Q: What surface of the target does this nanobody cover?

A: The target is a bacterial two-component system response regulator, and the nanobody covers a patch of helix, strand and loop that mixes aromatic, aliphatic and charged side chains. All structures and binding outcomes here are computed predictions, not assay measurements.

Q: The target sequence is: MATILIADDSATSRKAISSVLEPLGHRILHADDGRDAWDKIQSLKPDLVILDILMPQMGGFEISRQMKNTASLAHIGIIILTSLKEQTNKYWGLRQGADFYLTKPAHPKELLSCVSTLLETVK

The starting nanobody, our first baseline, is: QLQLVESGGGLVQAGGSMRLSCAASGFSLDGTVGWHRQAPGKQRELVAKITGDSTYYDDSVKGRFTISRDNTKNTVYLQMNSLKVEDTAVYYCAALGFLSYEGKAYWGQGTQVTVSS

Numbering runs sequentially along each chain, without an antibody scheme. What do L96K and K104D, both in CDR3, do to the strength of the complex?

A: Binder L96 rests against target D99, while binder K104 only grazes target F100, S113 and T117. The pair is predicted to weaken the complex. The candidate has no reliable pose, so neither swap can be singled out.

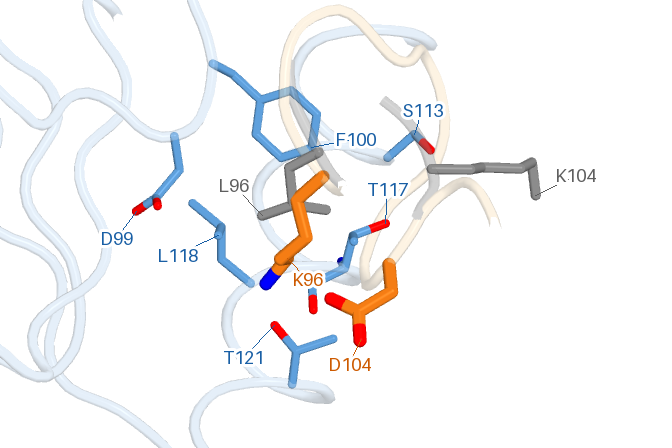
L96K and K104D near target D99, F100 and T117, with old side chains gray, new ones orange and target residues blue. Dashes in these pictures mark polar contacts in a single prediction; the text counts only contacts that most of the models share.

Q: Does T51E do anything to binding at all?

A: Binder T51, in CDR2, sits against target K68 and G97. The swap weakens predicted binding. No dependable pose emerges, but a longer, charged side chain may fit poorly here, even with a lysine nearby.

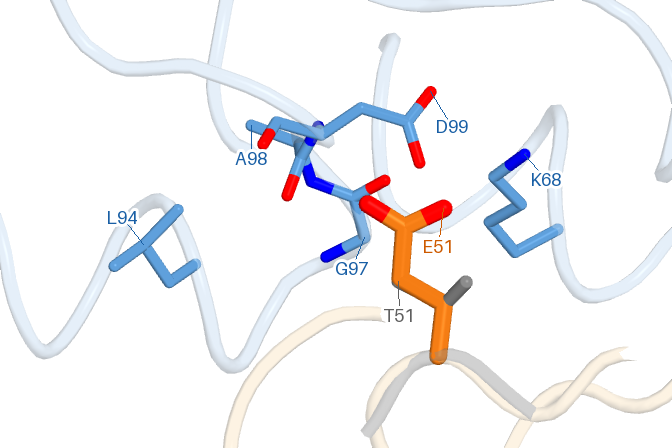
T51E with target K68, G97 and D99.

Q: Would you expect G52L with D53Y to loosen the binder's hold?

A: Neither CDR2 residue has a steady partner on the target. Yes, the modelled hold loosens. The candidate cannot be placed with confidence, and the old contacts don't explain the loss.

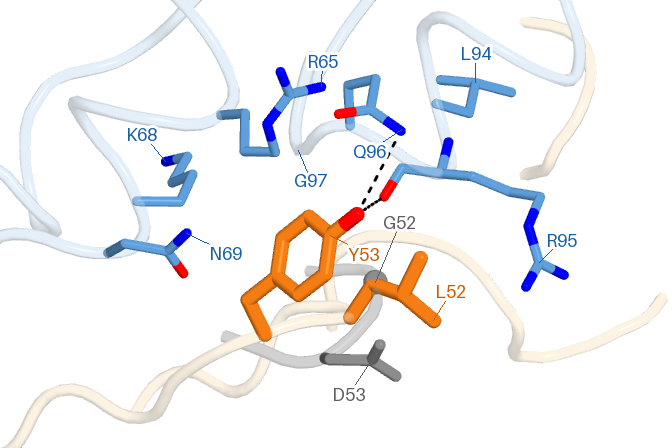
G52L and D53Y with target K68, L94 and R95.

Q: If the D30I candidate were made, would it lose grip?

A: Binder D30, in CDR1, makes no consistent contact. No, its grip is predicted to tighten. The isoleucine lies against target Y91 and L94, probably giving this hydrophobic helix face a partner that aspartate could not. D30I joins the baseline.

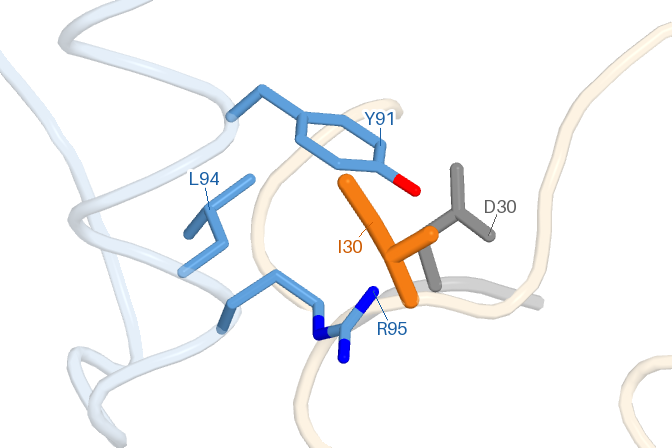
D30I with target Y91, L94 and R95.

Q: Does F98W with Y101G reduce binding?

A: In the baseline's CDR3, F98 leans on target K90 and L94, and binder Y101 has no steady contact. No, predicted binding increases, and both swaps carry forward. Binder W98 covers target K90, Y91 and L94, and its backbone hydrogen-bonds to that lysine. Binder I30 also reaches target R95, and binder K49 is no longer close to the like charge of target K68. The broader ring may help, but its share cannot be separated from the glycine's.

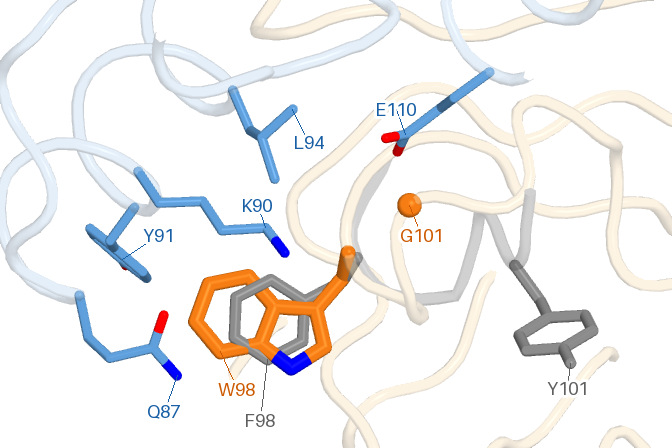
F98W and Y101G with target K90, Y91, L94 and E110.

Q: Is binding impaired by L96K with A105Y?

A: Binder L96 touches target D99 and F100, and binder A105, also in CDR3, skims target T117. No, predicted binding is about preserved, though the pose changes. Binder K96 forms a salt bridge with target D99, meets H75 and hydrogen-bonds to the I76 backbone, while binder Y105 lies on target A74 and H75. This looks like an even trade between arrangements, and the baseline stays.

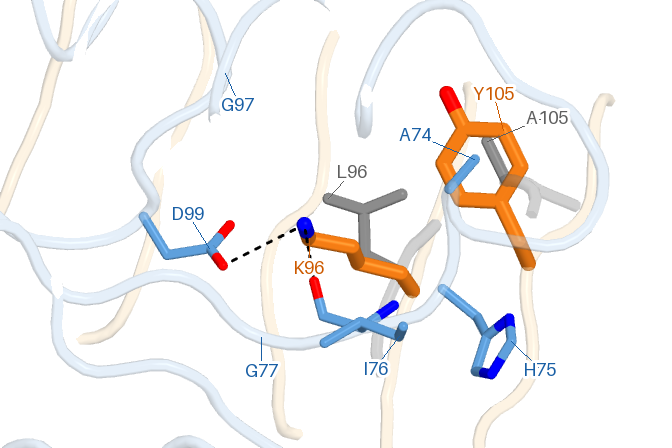
L96K and A105Y with target A74, H75, I76 and D99.

Q: What do G97L and W98Q do to the strength of the complex?

A: Binder G97 shares a backbone hydrogen bond with target D99, and binder W98 covers target K90, Y91 and L94. The swaps strengthen the modelled complex, and both enter the baseline.

Binder L97 only brushes target F100. Binder Q98 rests on that ring and hydrogen-bonds to target E110 and the backbone of target Y101. Elsewhere, framework L46 gains a backbone bond with target K123, and binder K49 bonds to the target H75 backbone, though it nears target K68 again. Binder I30 loses target R95, and binder E102 loses its backbone bond to target S113. An amide plausibly suits the polar groups around this strand, but neither swap is tested alone.

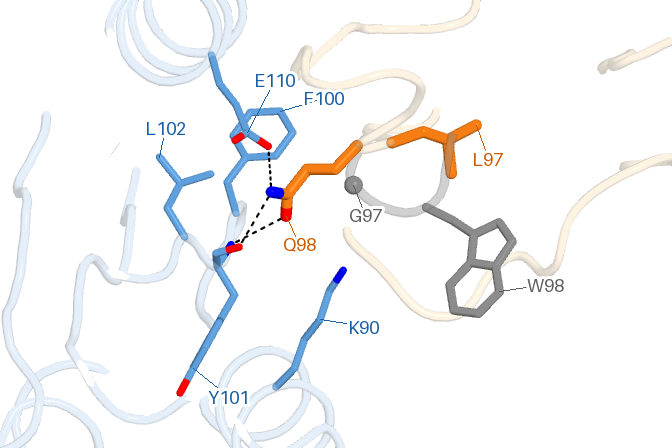
G97L and W98Q with target K90, F100, Y101 and E110.

Q: Does G52E do anything to binding at all?

A: Binder G52 lightly touches target L94 and R95. Yes, the swap greatly weakens predicted binding and leaves no trustworthy pose. The contacts don't explain this, since an acid near arginine would ordinarily look favorable.

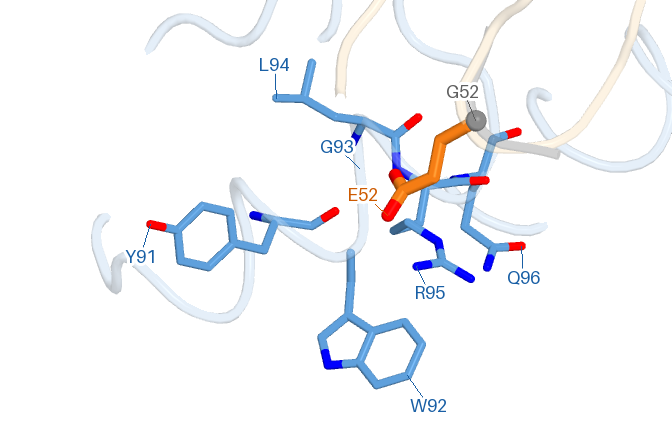
G52E with target L94 and R95.

Q: Would you expect E102Y with A105Y to loosen the hold?

A: Binder E102, in CDR3, lies against target K109 and S113 and forms a salt bridge with the lysine. Binder A105 just reaches target T117 and T121. Yes, the computed hold loosens sharply. Binder Y102 and Y105 touch target S113 and T117 respectively, but the salt bridge is gone, as are the bonds from binder L46 and K49 to the target backbone. The rings apparently cannot repay those polar losses, though either swap could be responsible.

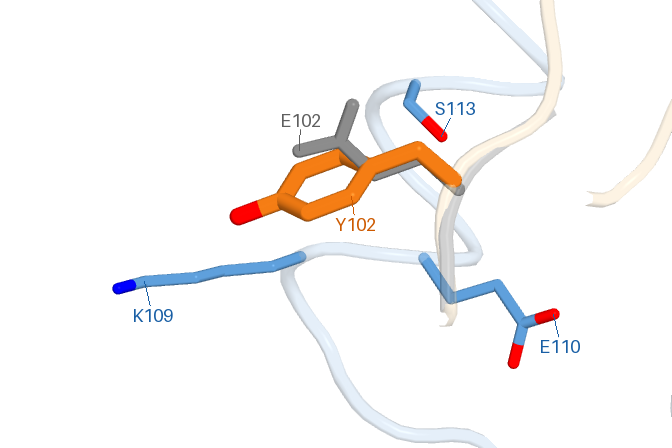
E102Y with target K109, E110 and S113.

Q: If a candidate with L96H and E102Q were made, would it lose grip?

A: Binder L96 sits on target D99 and F100, and binder E102 pairs with target K109. Yes, its grip is expected to loosen greatly. No pose is reliable. Losing the aliphatic packing, the negative charge or both could account for it.

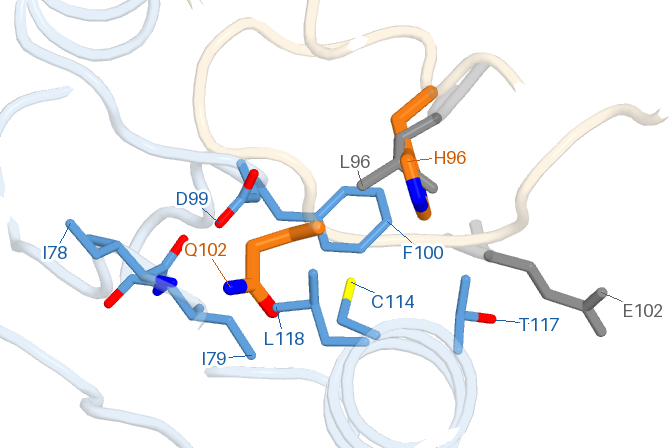
L96H and E102Q with target D99, F100 and T117.

Q: Does Q98L with G103A reduce binding?

A: Binder Q98 touches target F100 and hydrogen-bonds to target Y101 and E110. Further along CDR3, the G103 backbone bonds to target S113 and T117. Yes, predicted binding falls steeply. Binder L98 contacts target F100, E110 and C114 without those hydrogen bonds, while binder A103 keeps its backbone bonds and presses on target F100, S113 and C114. The binder also loses its L46 backbone bond, its E102 salt bridge and the contact from L96 to target D99. Extra nonpolar contact seems a poor substitute for the polar network, though the swaps' effects are entangled.

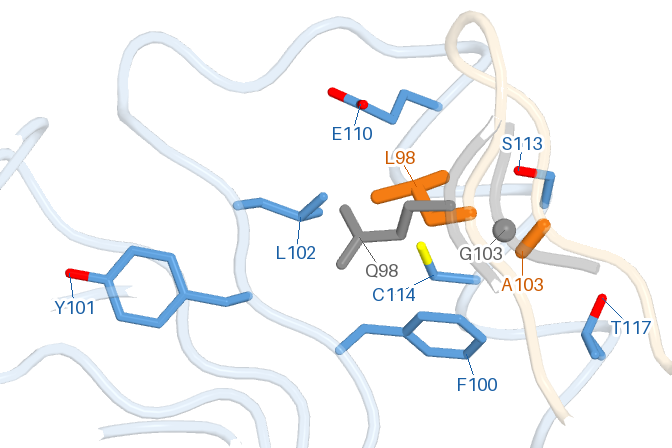
Q98L and G103A with target F100, E110, S113 and C114.

Q: Is binding impaired by D53E?

A: Binder D53 grazes target R95. No, modelled binding is essentially preserved. The longer glutamate forms a salt bridge with that arginine, while binder L46 loses its bond to target K123. The gain and loss may cancel, and the swap is not kept.

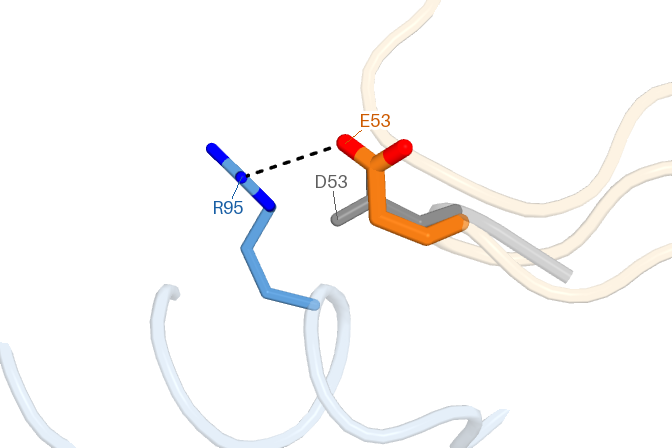
D53E with target R95.

Q: What do S54N and L96D do to the strength of the complex?

A: Binder S54, in CDR2, touches target K68, and binder L96 rests on target D99 and F100. The complex is predicted to be much weaker, with no credible pose. An aspartate beside target D99 could be repelled, but S54N may contribute too.

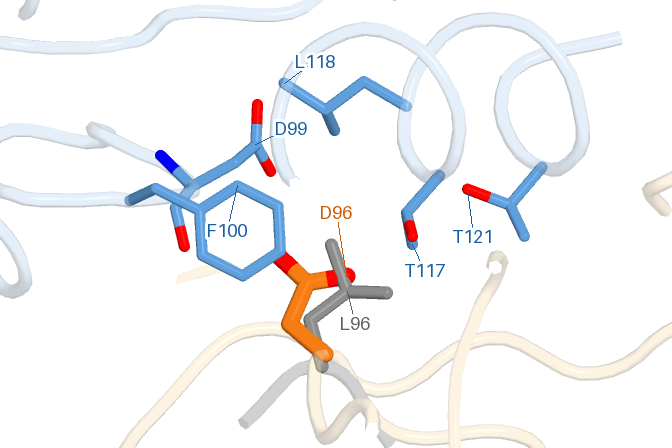
L96D with target D99, F100 and T121.

Q: Does K49L do anything to binding at all?

A: Binder K49, in CDR2, hydrogen-bonds to the target H75 backbone while close to the positive charge of target K68. Yes, the swap severely weakens computed binding, and the pose becomes uncertain. Leucine's side chain cannot donate that bond, which suggests the lysine is worth more than any repulsion costs.

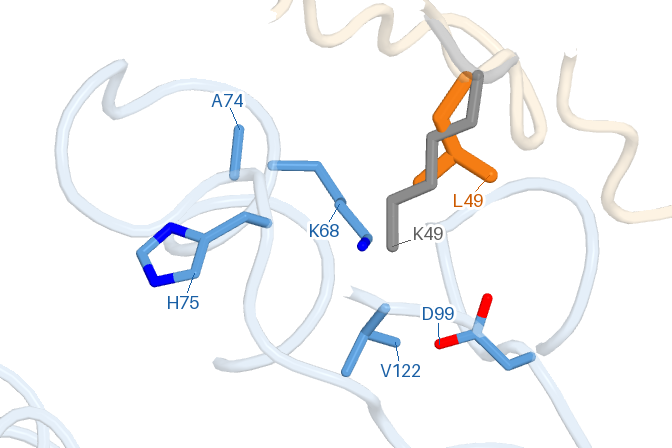
K49L with target K68, H75 and D99.

Q: Would you expect G52H with D53E to loosen the hold?

A: Binder G52 skims target L94 and R95, and binder D53 skims the same arginine. No, the predicted hold is about unchanged, so the baseline stands. Binder H52 lies against target R95, while binder E53 finds no steady partner. Other contacts shuffle: binder L96 trades target D99 for T121, binder I30 loses target Y91, and target E110 loses its bond to binder Q98 but gains contact with binder E102. Position 52 can apparently take a larger residue, at least in this pairing.

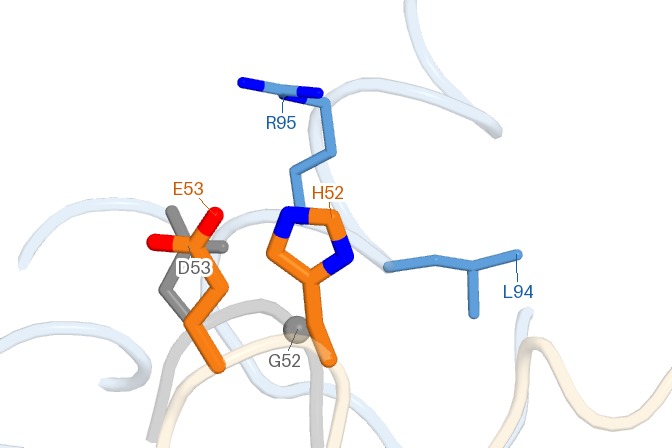
G52H and D53E with target L94 and R95.

Q: If the G103S candidate were made, would it lose grip?

A: Binder G103 bonds through its backbone to target S113 and T117. Yes, the modelled grip loosens greatly. The serine keeps the bond to target S113 but not T117, touches target F100 and hydrogen-bonds to target E110. Binder Q98 loses its own bond to that glutamate, and binder E102 loses its salt bridge and its packing against target S113. Even a small side chain here seems to disturb its neighbors.

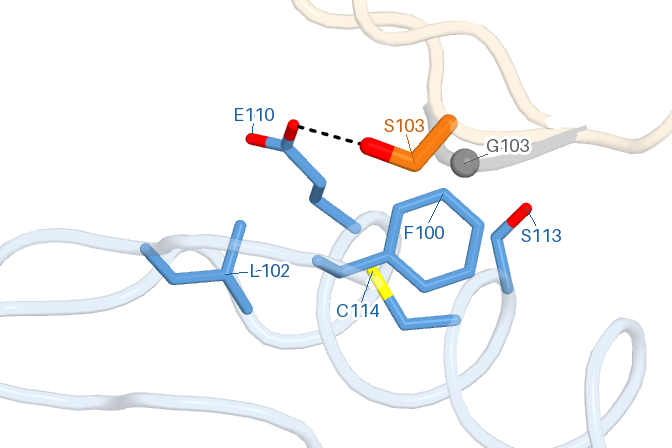
G103S with target F100, E110 and S113.

Q: Which design comes out best overall?

A: The one carrying D30I, G97L, F98Q and Y101G relative to the start. Its predicted binding is far better than the starting nanobody's, with moderate confidence in the interface.

Its sequence is: QLQLVESGGGLVQAGGSMRLSCAASGFSLIGTVGWHRQAPGKQRELVAKITGDSTYYDDSVKGRFTISRDNTKNTVYLQMNSLKVEDTAVYYCAALLQLSGEGKAYWGQGTQVTVSS

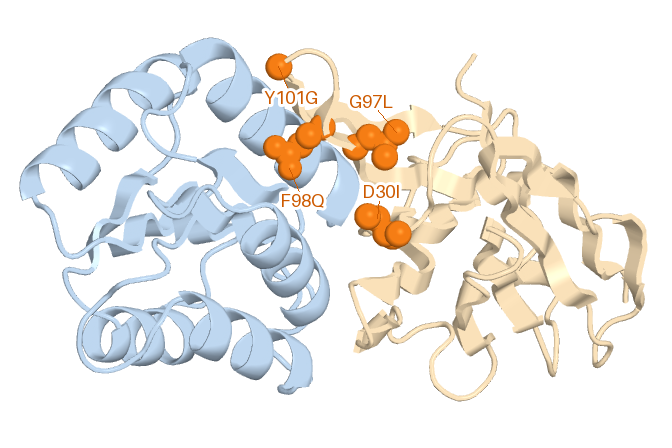
The whole final complex, with the target pale blue, the binder pale orange and side chains that differ from the start as orange spheres.

Q: What does this target want from a binder?

A: The predictions favor a hydrophobic side chain at binder position 30, against target Y91, and leucine at 96, against target D99 and F100. They also favor a polar network in CDR3: glutamine at 98 for target Y101 and E110, glutamate at 102 for target K109, and glycine at 103 for target S113 and T117. The evidence at 96, 98 and 102 comes from paired swaps, so it is less direct.

In CDR2, they favor lysine at 49 for the target H75 backbone and compact threonine at 51. Binder T32, L46 and Y56 add contacts, though no swap tests them.

They disfavor glutamate at binder positions 51 and 52, leucine at 49, a side chain at 103 and probably an acid at 96. Above all, they argue against adding a local contact at the cost of the hydrogen bonds and salt bridge around it.